Scientist: A glutamate sits on one of this target's helices, next to a patch of nonpolar side chains. The protein is the KEOPS complex Pcc1-like subunit from Haloarcula, and the binder is an 88-residue helical minibinder.

The target sequence is: MTAPHQTRLTAEYSSADRARAIEQSIRPEINDIEGDRTTARLSRDGQRVELTVAASDLVALRAGINTWLTLRGVAENALVGRK

The starting binder, our first template, is: PSIVERIVLAAEGKVSAEEGKRAFREFERSHSPLEYRFVYVAARVILNPSLSKSERREAIENFVEFVGEDRTDVLNGLVSAVAYLRSL

Predicted structure:
Amino acid sequence: MTAPHQTRLTAEYSSADRARAIEQSIRPEINDIEGDRTTARLSRDGQRVELTVAASDLVALRAGINTWLTLRGVAENALVGRK
Amino acid sequence: PSIVERIVLAAEGKVSAEEGKRAFREFERSHSPLEYRFVYVAARVILNPSLSKSERREAIENFVEFVGEDRTDVLNGLVSAVAYLRSL
Repeated sequence: MTAPHQTRLTAEYSSADRARAIEQSIRPEINDIEGDRTTARLSRDGQRVELTVAASDLVALRAGINTWLTLRGVAENALVGRK
Repeated sequence: PSIVERIVLAAEGKVSAEEGKRAFREFERSHSPLEYRFVYVAARVILNPSLSKSERREAIENFVEFVGEDRTDVLNGLVSAVAYLRSL
């Protein structure tokens, strides 16, 4: 499957443990989205978490990015209280 | 008990997992995928084994503040999700 539209979203956290908590909280949701017009790949390297969103069209890409940012924001707000 | 206390009790295994599963399935039927995945993500942070007891309580308080106490549907959904996911 060729995915002509891609973007890479990164975030860095204050510790590897925090980055792992973010990754672990979100990963199951990313894997369940595969098969629609959008796919995603999540990875972590130490304190850095990276999501690559790929989609067959720009509407799907925007929707995937918005979903990811919403889920990441929830995890971040719970873990670190982003106020 | 306060909503924070109810979520803490769920995380401590003091809320029925069977009741939690049933209630969260009802939440899923009444909410969009983005909404219930939102709650699942929050529940997974709360249940992360690397959190101390005080860190878990802080995470719960942060989520309640972020969502707002008036969103009782979402917060009750979280109680259910935590009770259910903990049992897995």

Colleague: That is the target's Glu29, and the patch includes Ile26, Leu71, Val74 and Ala75. Each design is compared with the template, the best design so far. However believable they sound, the structures and binding effects are all computed, not measured.

Scientist: What does mutating the binder's Phe66 to Thr, in helix 4, do?

Colleague: Predicted binding is much weaker. Phe66 rests against the target's Asn77, and with threonine the binder cannot be placed reliably. This particular template may be unable to spare that contact.

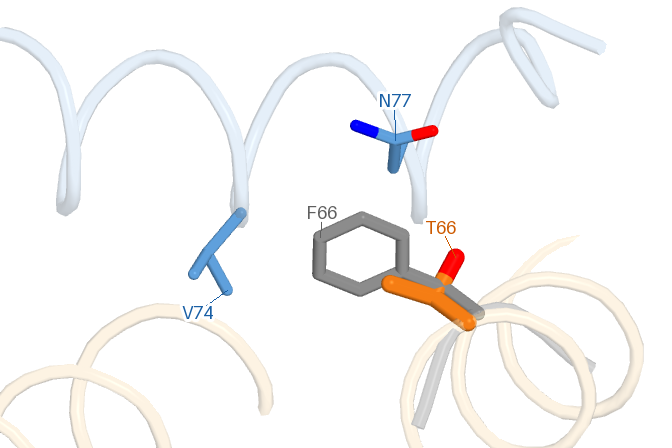
Phe66 to Thr is overlaid on the template's pose near target Val74 and Asn77, with the old side chain gray, the new one orange and target residues blue. Each close-up shows one of several predicted models, with close polar atoms joined by dashes; the discussion ignores those that don't recur across predictions.

Scientist: And Val41 to Tyr, in helix 3?

Colleague: That ranks lower. Val41 nestles among the target's Ser25, Ile26, Leu71, Val74 and Ala75. The tyrosine design has no dependable pose, perhaps because the ring fits that space poorly.

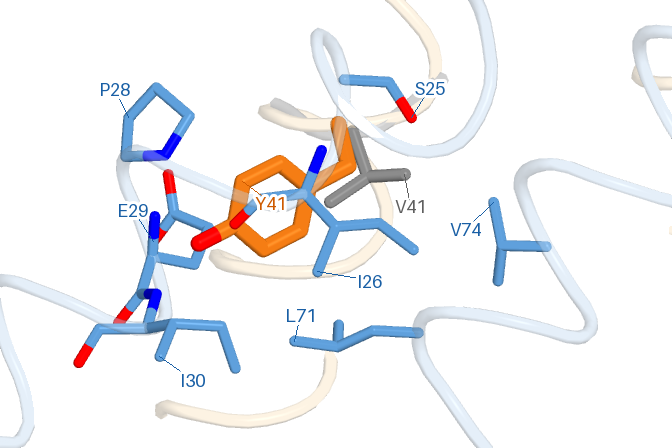
Val41 to Tyr is overlaid on the template's pose among target residues including Ile26, Leu71 and Val74.

Scientist: What about its neighbor, Tyr40 to Arg?

Colleague: It is predicted to boost binding greatly, and this design becomes the template. Tyrosine only grazes the target's Glu29, whereas arginine lies against it and forms salt bridges with both Glu29 and Asp32. A long, positive side chain seems well suited to this acidic pair. The binder's Arg37 also gains a bridge to Asp32, and its Ser50 a hydrogen bond to the target's Arg82.

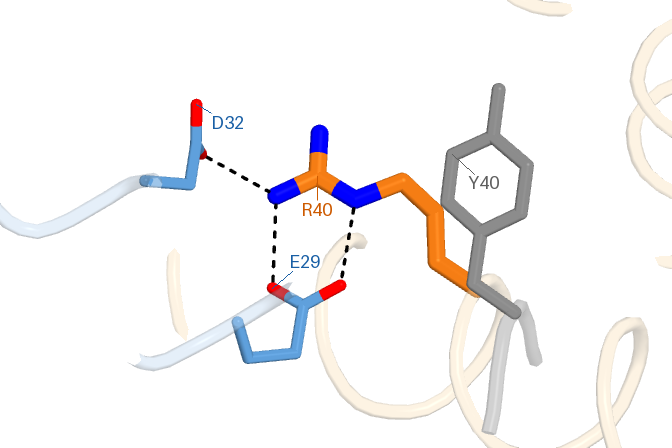
Tyr40 to Arg is shown with target Glu29 and Asp32.

Scientist: How does Ser87 to Gly, in helix 5, fare?

Colleague: Predicted binding is essentially unchanged, so the template keeps serine. Neither residue makes lasting contact with the target.

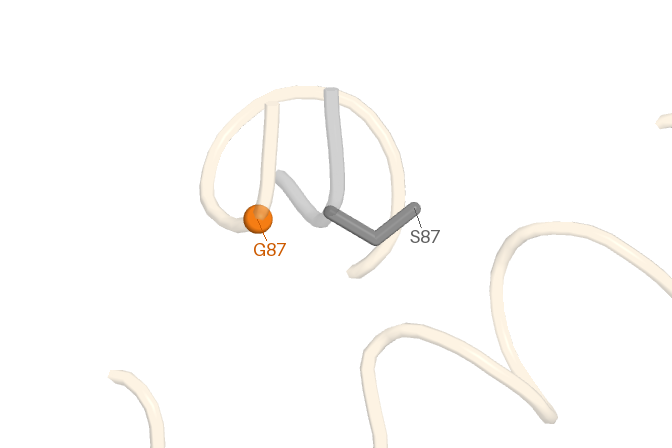
Ser87 to Gly is shown with no target residue close enough to draw.

Scientist: Suppose we mutate Val41 to Ala?

Colleague: Predicted binding is reduced. Alanine still touches the target's Leu71 and Val74 but no longer reaches Ser25 and Ile26. Valine's extra methyl groups probably let it span both target helices.

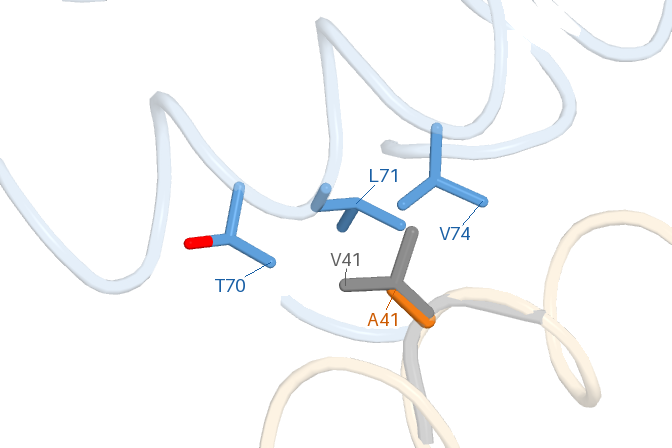
Val41 to Ala is shown near target Thr70, Leu71 and Val74, with the old binder overlaid on the new pose.

Scientist: And Val41 to Leu?

Colleague: It ranks far lower. Valine's contacts give way to an uncertain pose. Leucine is also nonpolar, but it is longer and branches farther from the backbone, so shape seems to matter. Bulk alone would not explain it, since the larger tyrosine costs the starting template less.

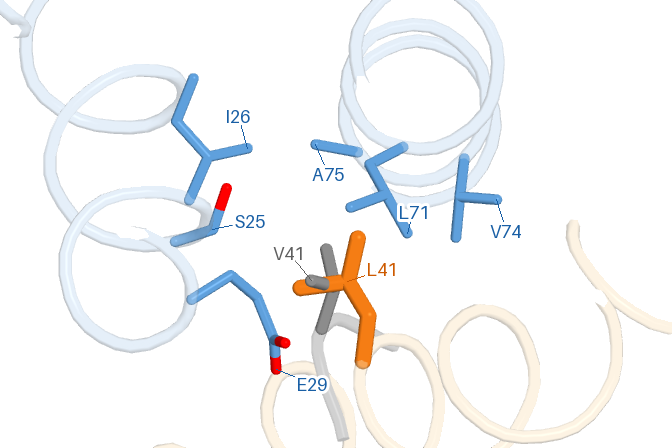
Val41 to Leu is shown among target residues including Ile26, Leu71, Val74 and Ala75.

Scientist: What about Val41 to Ser?

Colleague: Predicted binding is much weaker, with no trustworthy pose. A small, polar serine would presumably give up valine's packing and put a hydroxyl in largely nonpolar surroundings. Val41 stays.

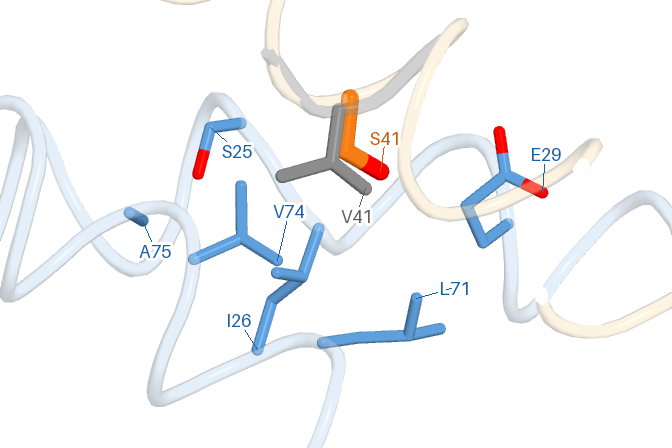
Val41 to Ser is overlaid on the template's pose among target residues including Ser25, Ile26, Leu71 and Val74.

Scientist: What happens with Arg40 to Met?

Colleague: It is predicted to diminish binding. Methionine still lies against the target's Glu29 but cannot form the salt bridges to Glu29 and Asp32, and the binder's Arg37 loses its bridge to Asp32 too. That suggests length is no substitute for charge here.

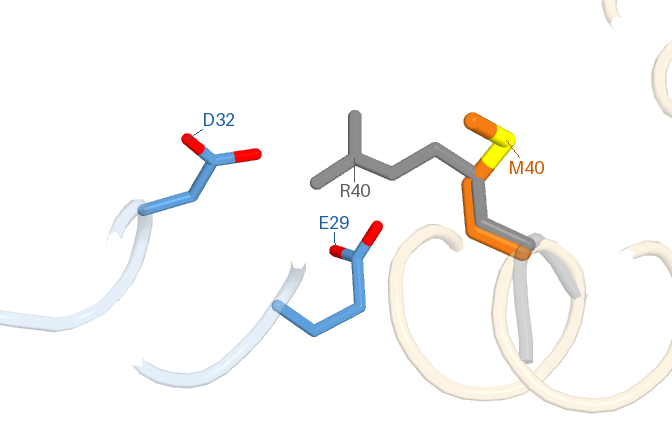
Arg40 to Met is shown with target Glu29 and Asp32.

Scientist: How does Phe66 to Thr do on the current template?

Colleague: It ranks about level, and Phe66 is retained. The contact with the target's Asn77 disappears, as does the packing of the binder's Asn62 against target Ala78. Possibly Arg40 now anchors the binder well enough to absorb a mutation that is costly in the starting design.

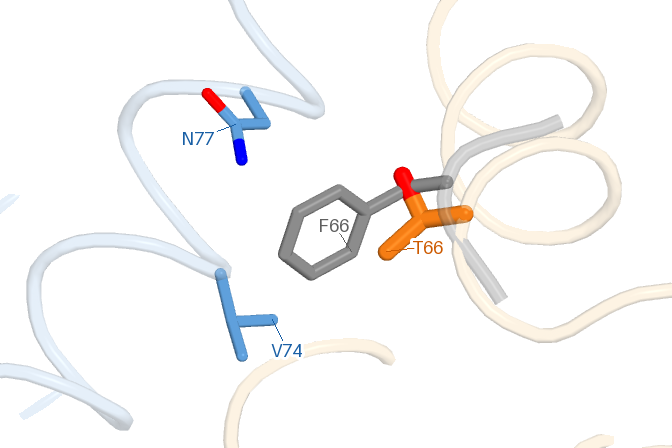
Phe66 to Thr is shown with target Val74 and Asn77.

Scientist: And Ala42 to Val, in helix 3?

Colleague: Predicted binding is much stronger, making this the new template. Alanine hardly reaches the target's Val74, while valine packs against it, probably filling a nonpolar gap. The binder's Val41 also regains contact with target Ala75, and its loop residue Leu51 shifts from target Arg82 to Leu79.

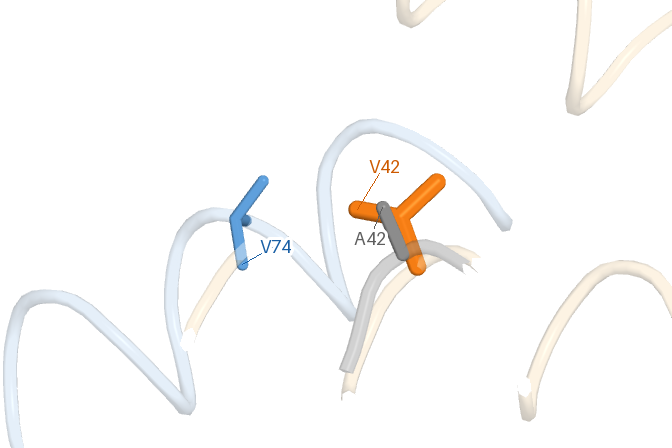
Ala42 to Val is shown with target Val74.

Scientist: What does Arg44 to Val do, farther along that helix?

Colleague: That design ranks lower. Arginine touches the target's Ser25 and Pro28, hydrogen-bonds to the Ser25 backbone and forms a salt bridge with Glu29. Valine keeps only the packing against Ser25. The binder's Ser50 and Leu51 also lose their contacts with target Arg82 and Leu79, so the cost may partly lie in that loop.

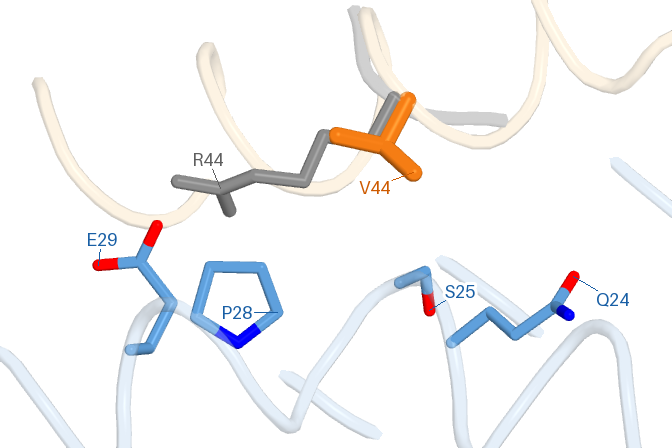
Arg44 to Val is shown with target Gln24, Ser25, Pro28 and Glu29.

Scientist: And Tyr36 to Arg, also in helix 3?

Colleague: Predicted binding is reduced. Tyrosine has no consistent partner in this template, and arginine merely brushes the target's Glu34, so the local contacts explain little. The binder's Val41 does lose touch with target Ile26 and Val74, which may contribute.

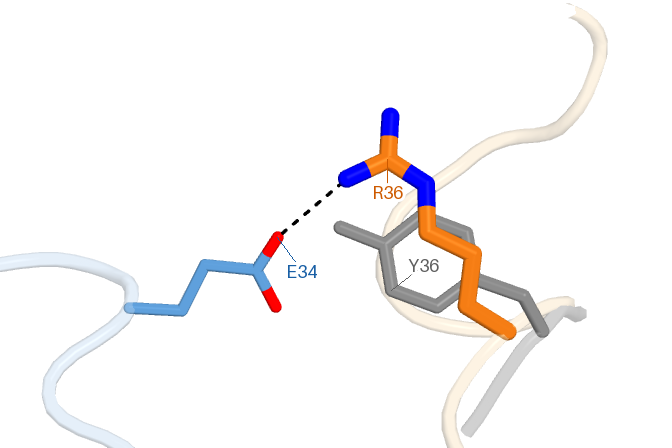
Tyr36 to Arg is shown with target Glu34.

Scientist: How about Phe63 to Leu, in helix 4?

Colleague: It is predicted to diminish binding sharply. The ring sits against the target's Val74, whereas leucine meets Ala78 instead. The binder's Leu34 also comes away from target Thr67 and Thr70, so the ring may help seat the binder as a whole.

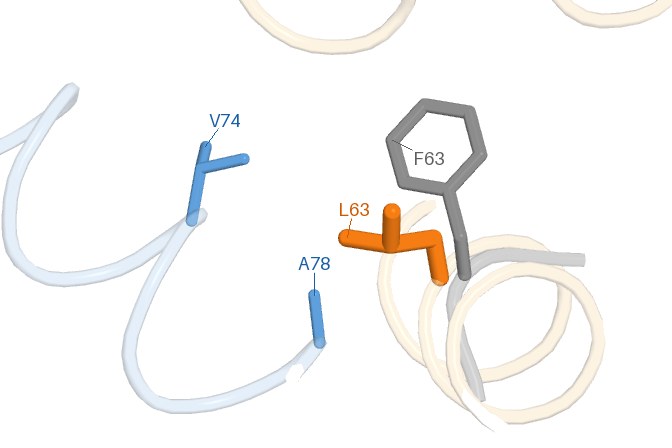
Phe63 to Leu is shown with target Val74 and Ala78.

Scientist: What does Arg40 to Met do now that Val42 is present?

Colleague: Predicted binding is far weaker. The salt bridges to the target's Glu29 and Asp32 vanish again, and methionine scarcely reaches Glu29. The added packing from Val42 apparently cannot replace that charge pairing.

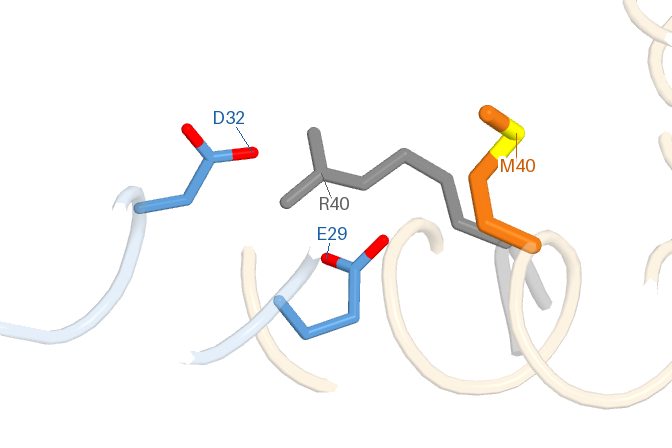
Arg40 to Met is shown beside target Glu29 and Asp32.

Scientist: What if Phe38 to Glu and Val45 to Thr, in helix 3, come together with Glu58 to Gln, in helix 4?

Colleague: Predicted binding is improved, and all three enter the template. Glu38 keeps phenylalanine's contact with the target's Val74 and adds Thr70. Val45 touches target Ala75 and Leu79, while the similarly shaped Thr45 touches Ala78 and Leu79 and hydrogen-bonds to Ser25. Position 58 stays marginal, skimming target Gly81 before and Ala78 and Val80 after. The new hydrogen bond could help, but no single mutation can be given the credit.

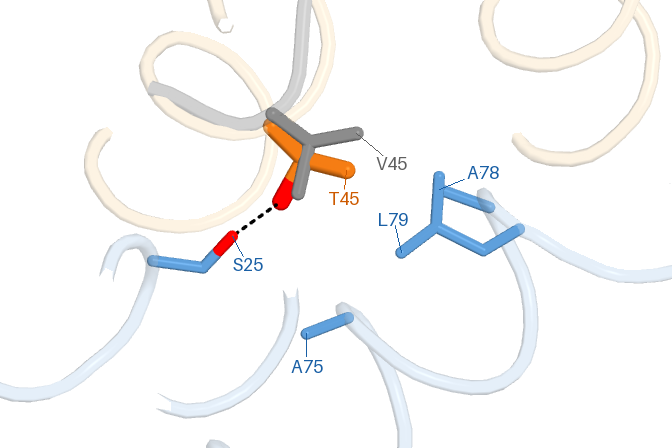
Val45 to Thr is shown with target Ser25, Ala75, Ala78 and Leu79.

Scientist: And Glu38 to Leu, Thr45 to Ile and, in the loop, Ser50 to Asp?

Colleague: Predicted binding is about the same, so the template stands. Leu38 keeps the target's Val74 but loses Thr70. Ile45 trades the hydrogen bond for added packing against target Ser25 and Ala75. Asp50 keeps the backbone hydrogen bond to target Arg82, loses the side-chain one and forms a salt bridge with Arg20. These gains and losses may cancel.

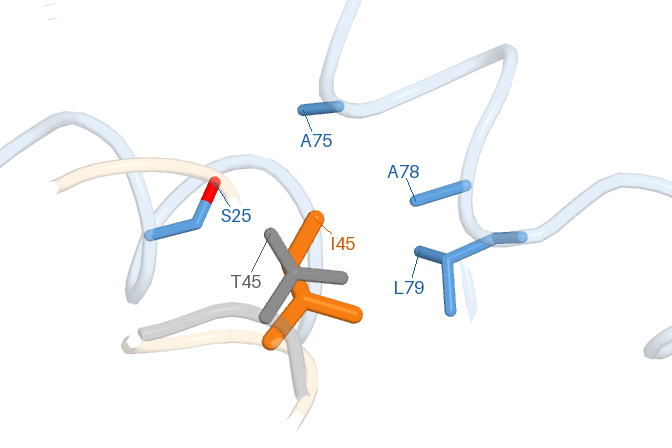
Thr45 to Ile is shown with target Ser25, Ala75, Ala78 and Leu79.

Scientist: What about Leu34 to Glu, near the start of helix 3?

Colleague: It ranks lower. Leucine lies against the target's Thr67 and Thr70, while glutamate finds no stable partner, and the binder's Arg37 loses its salt bridge to target Glu29. Nonpolar packing probably holds this end of the helix in place.

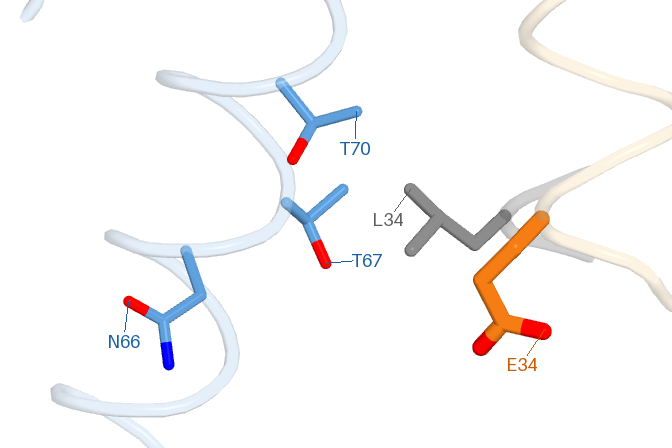
Leu34 to Glu is shown with target Asn66, Thr67 and Thr70.

Scientist: And Arg44 to Ala?

Colleague: Predicted binding is roughly unchanged, and arginine stays. Alanine gives up the target's Pro28 and the Glu29 salt bridge, touching Ser25 instead, so that bridge appears dispensable here. Arg44 already lacks its hydrogen bond to the Ser25 backbone in this template, so the contrast with valine could reflect either the template or the side chain.

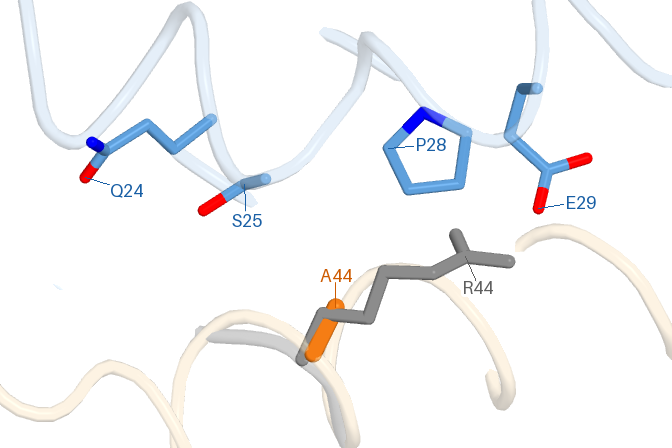
Arg44 to Ala is shown with target Gln24, Ser25, Pro28 and Glu29.

Scientist: Which design ranks highest overall?

Colleague: The one carrying Phe38 to Glu, Tyr40 to Arg, Ala42 to Val, Val45 to Thr and Glu58 to Gln. It ranks far above the start, and its interface is predicted with confidence.

Its sequence is: PSIVERIVLAAEGKVSAEEGKRAFREFERSHSPLEYREVRVVARTILNPSLSKSERRQAIENFVEFVGEDRTDVLNGLVSAVAYLRSL

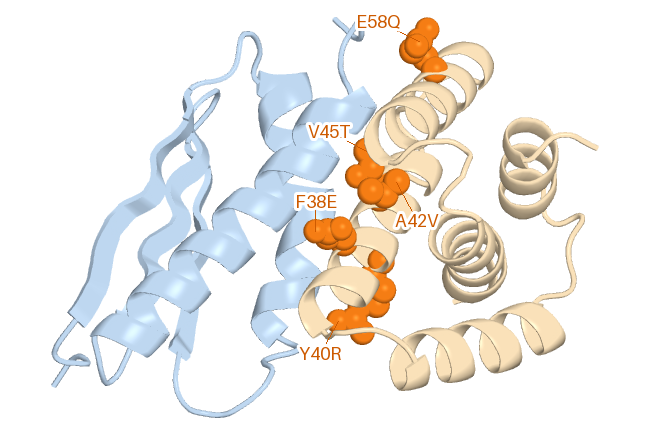
The whole final complex is shown with the target pale blue, the binder pale orange and the side chains that differ from the start as orange spheres.

Scientist: So what does this target want from a binder?

Colleague: The predictions favor an interface carried by binder helix 3, combining charge pairing with closely fitted packing. They favor arginine at position 40 facing the target's Glu29 and Asp32, with the binder's Arg37 nearby. They also favor valine at 41 between the target's helices, valine at 42 against its Val74, and leucine at 34 against its Thr67 and Thr70. In helix 4, phenylalanine is preferred to leucine at 63, although it makes no steady target contact in the final model.

Binder positions 38, 45 and 50 accept more than one kind of side chain, at least in combination, while the effects at 44 and 66 vary with the design. The predictions argue against removing the charge at 40, putting glutamate at 34 or arginine at 36, and making position 41 larger, smaller or polar.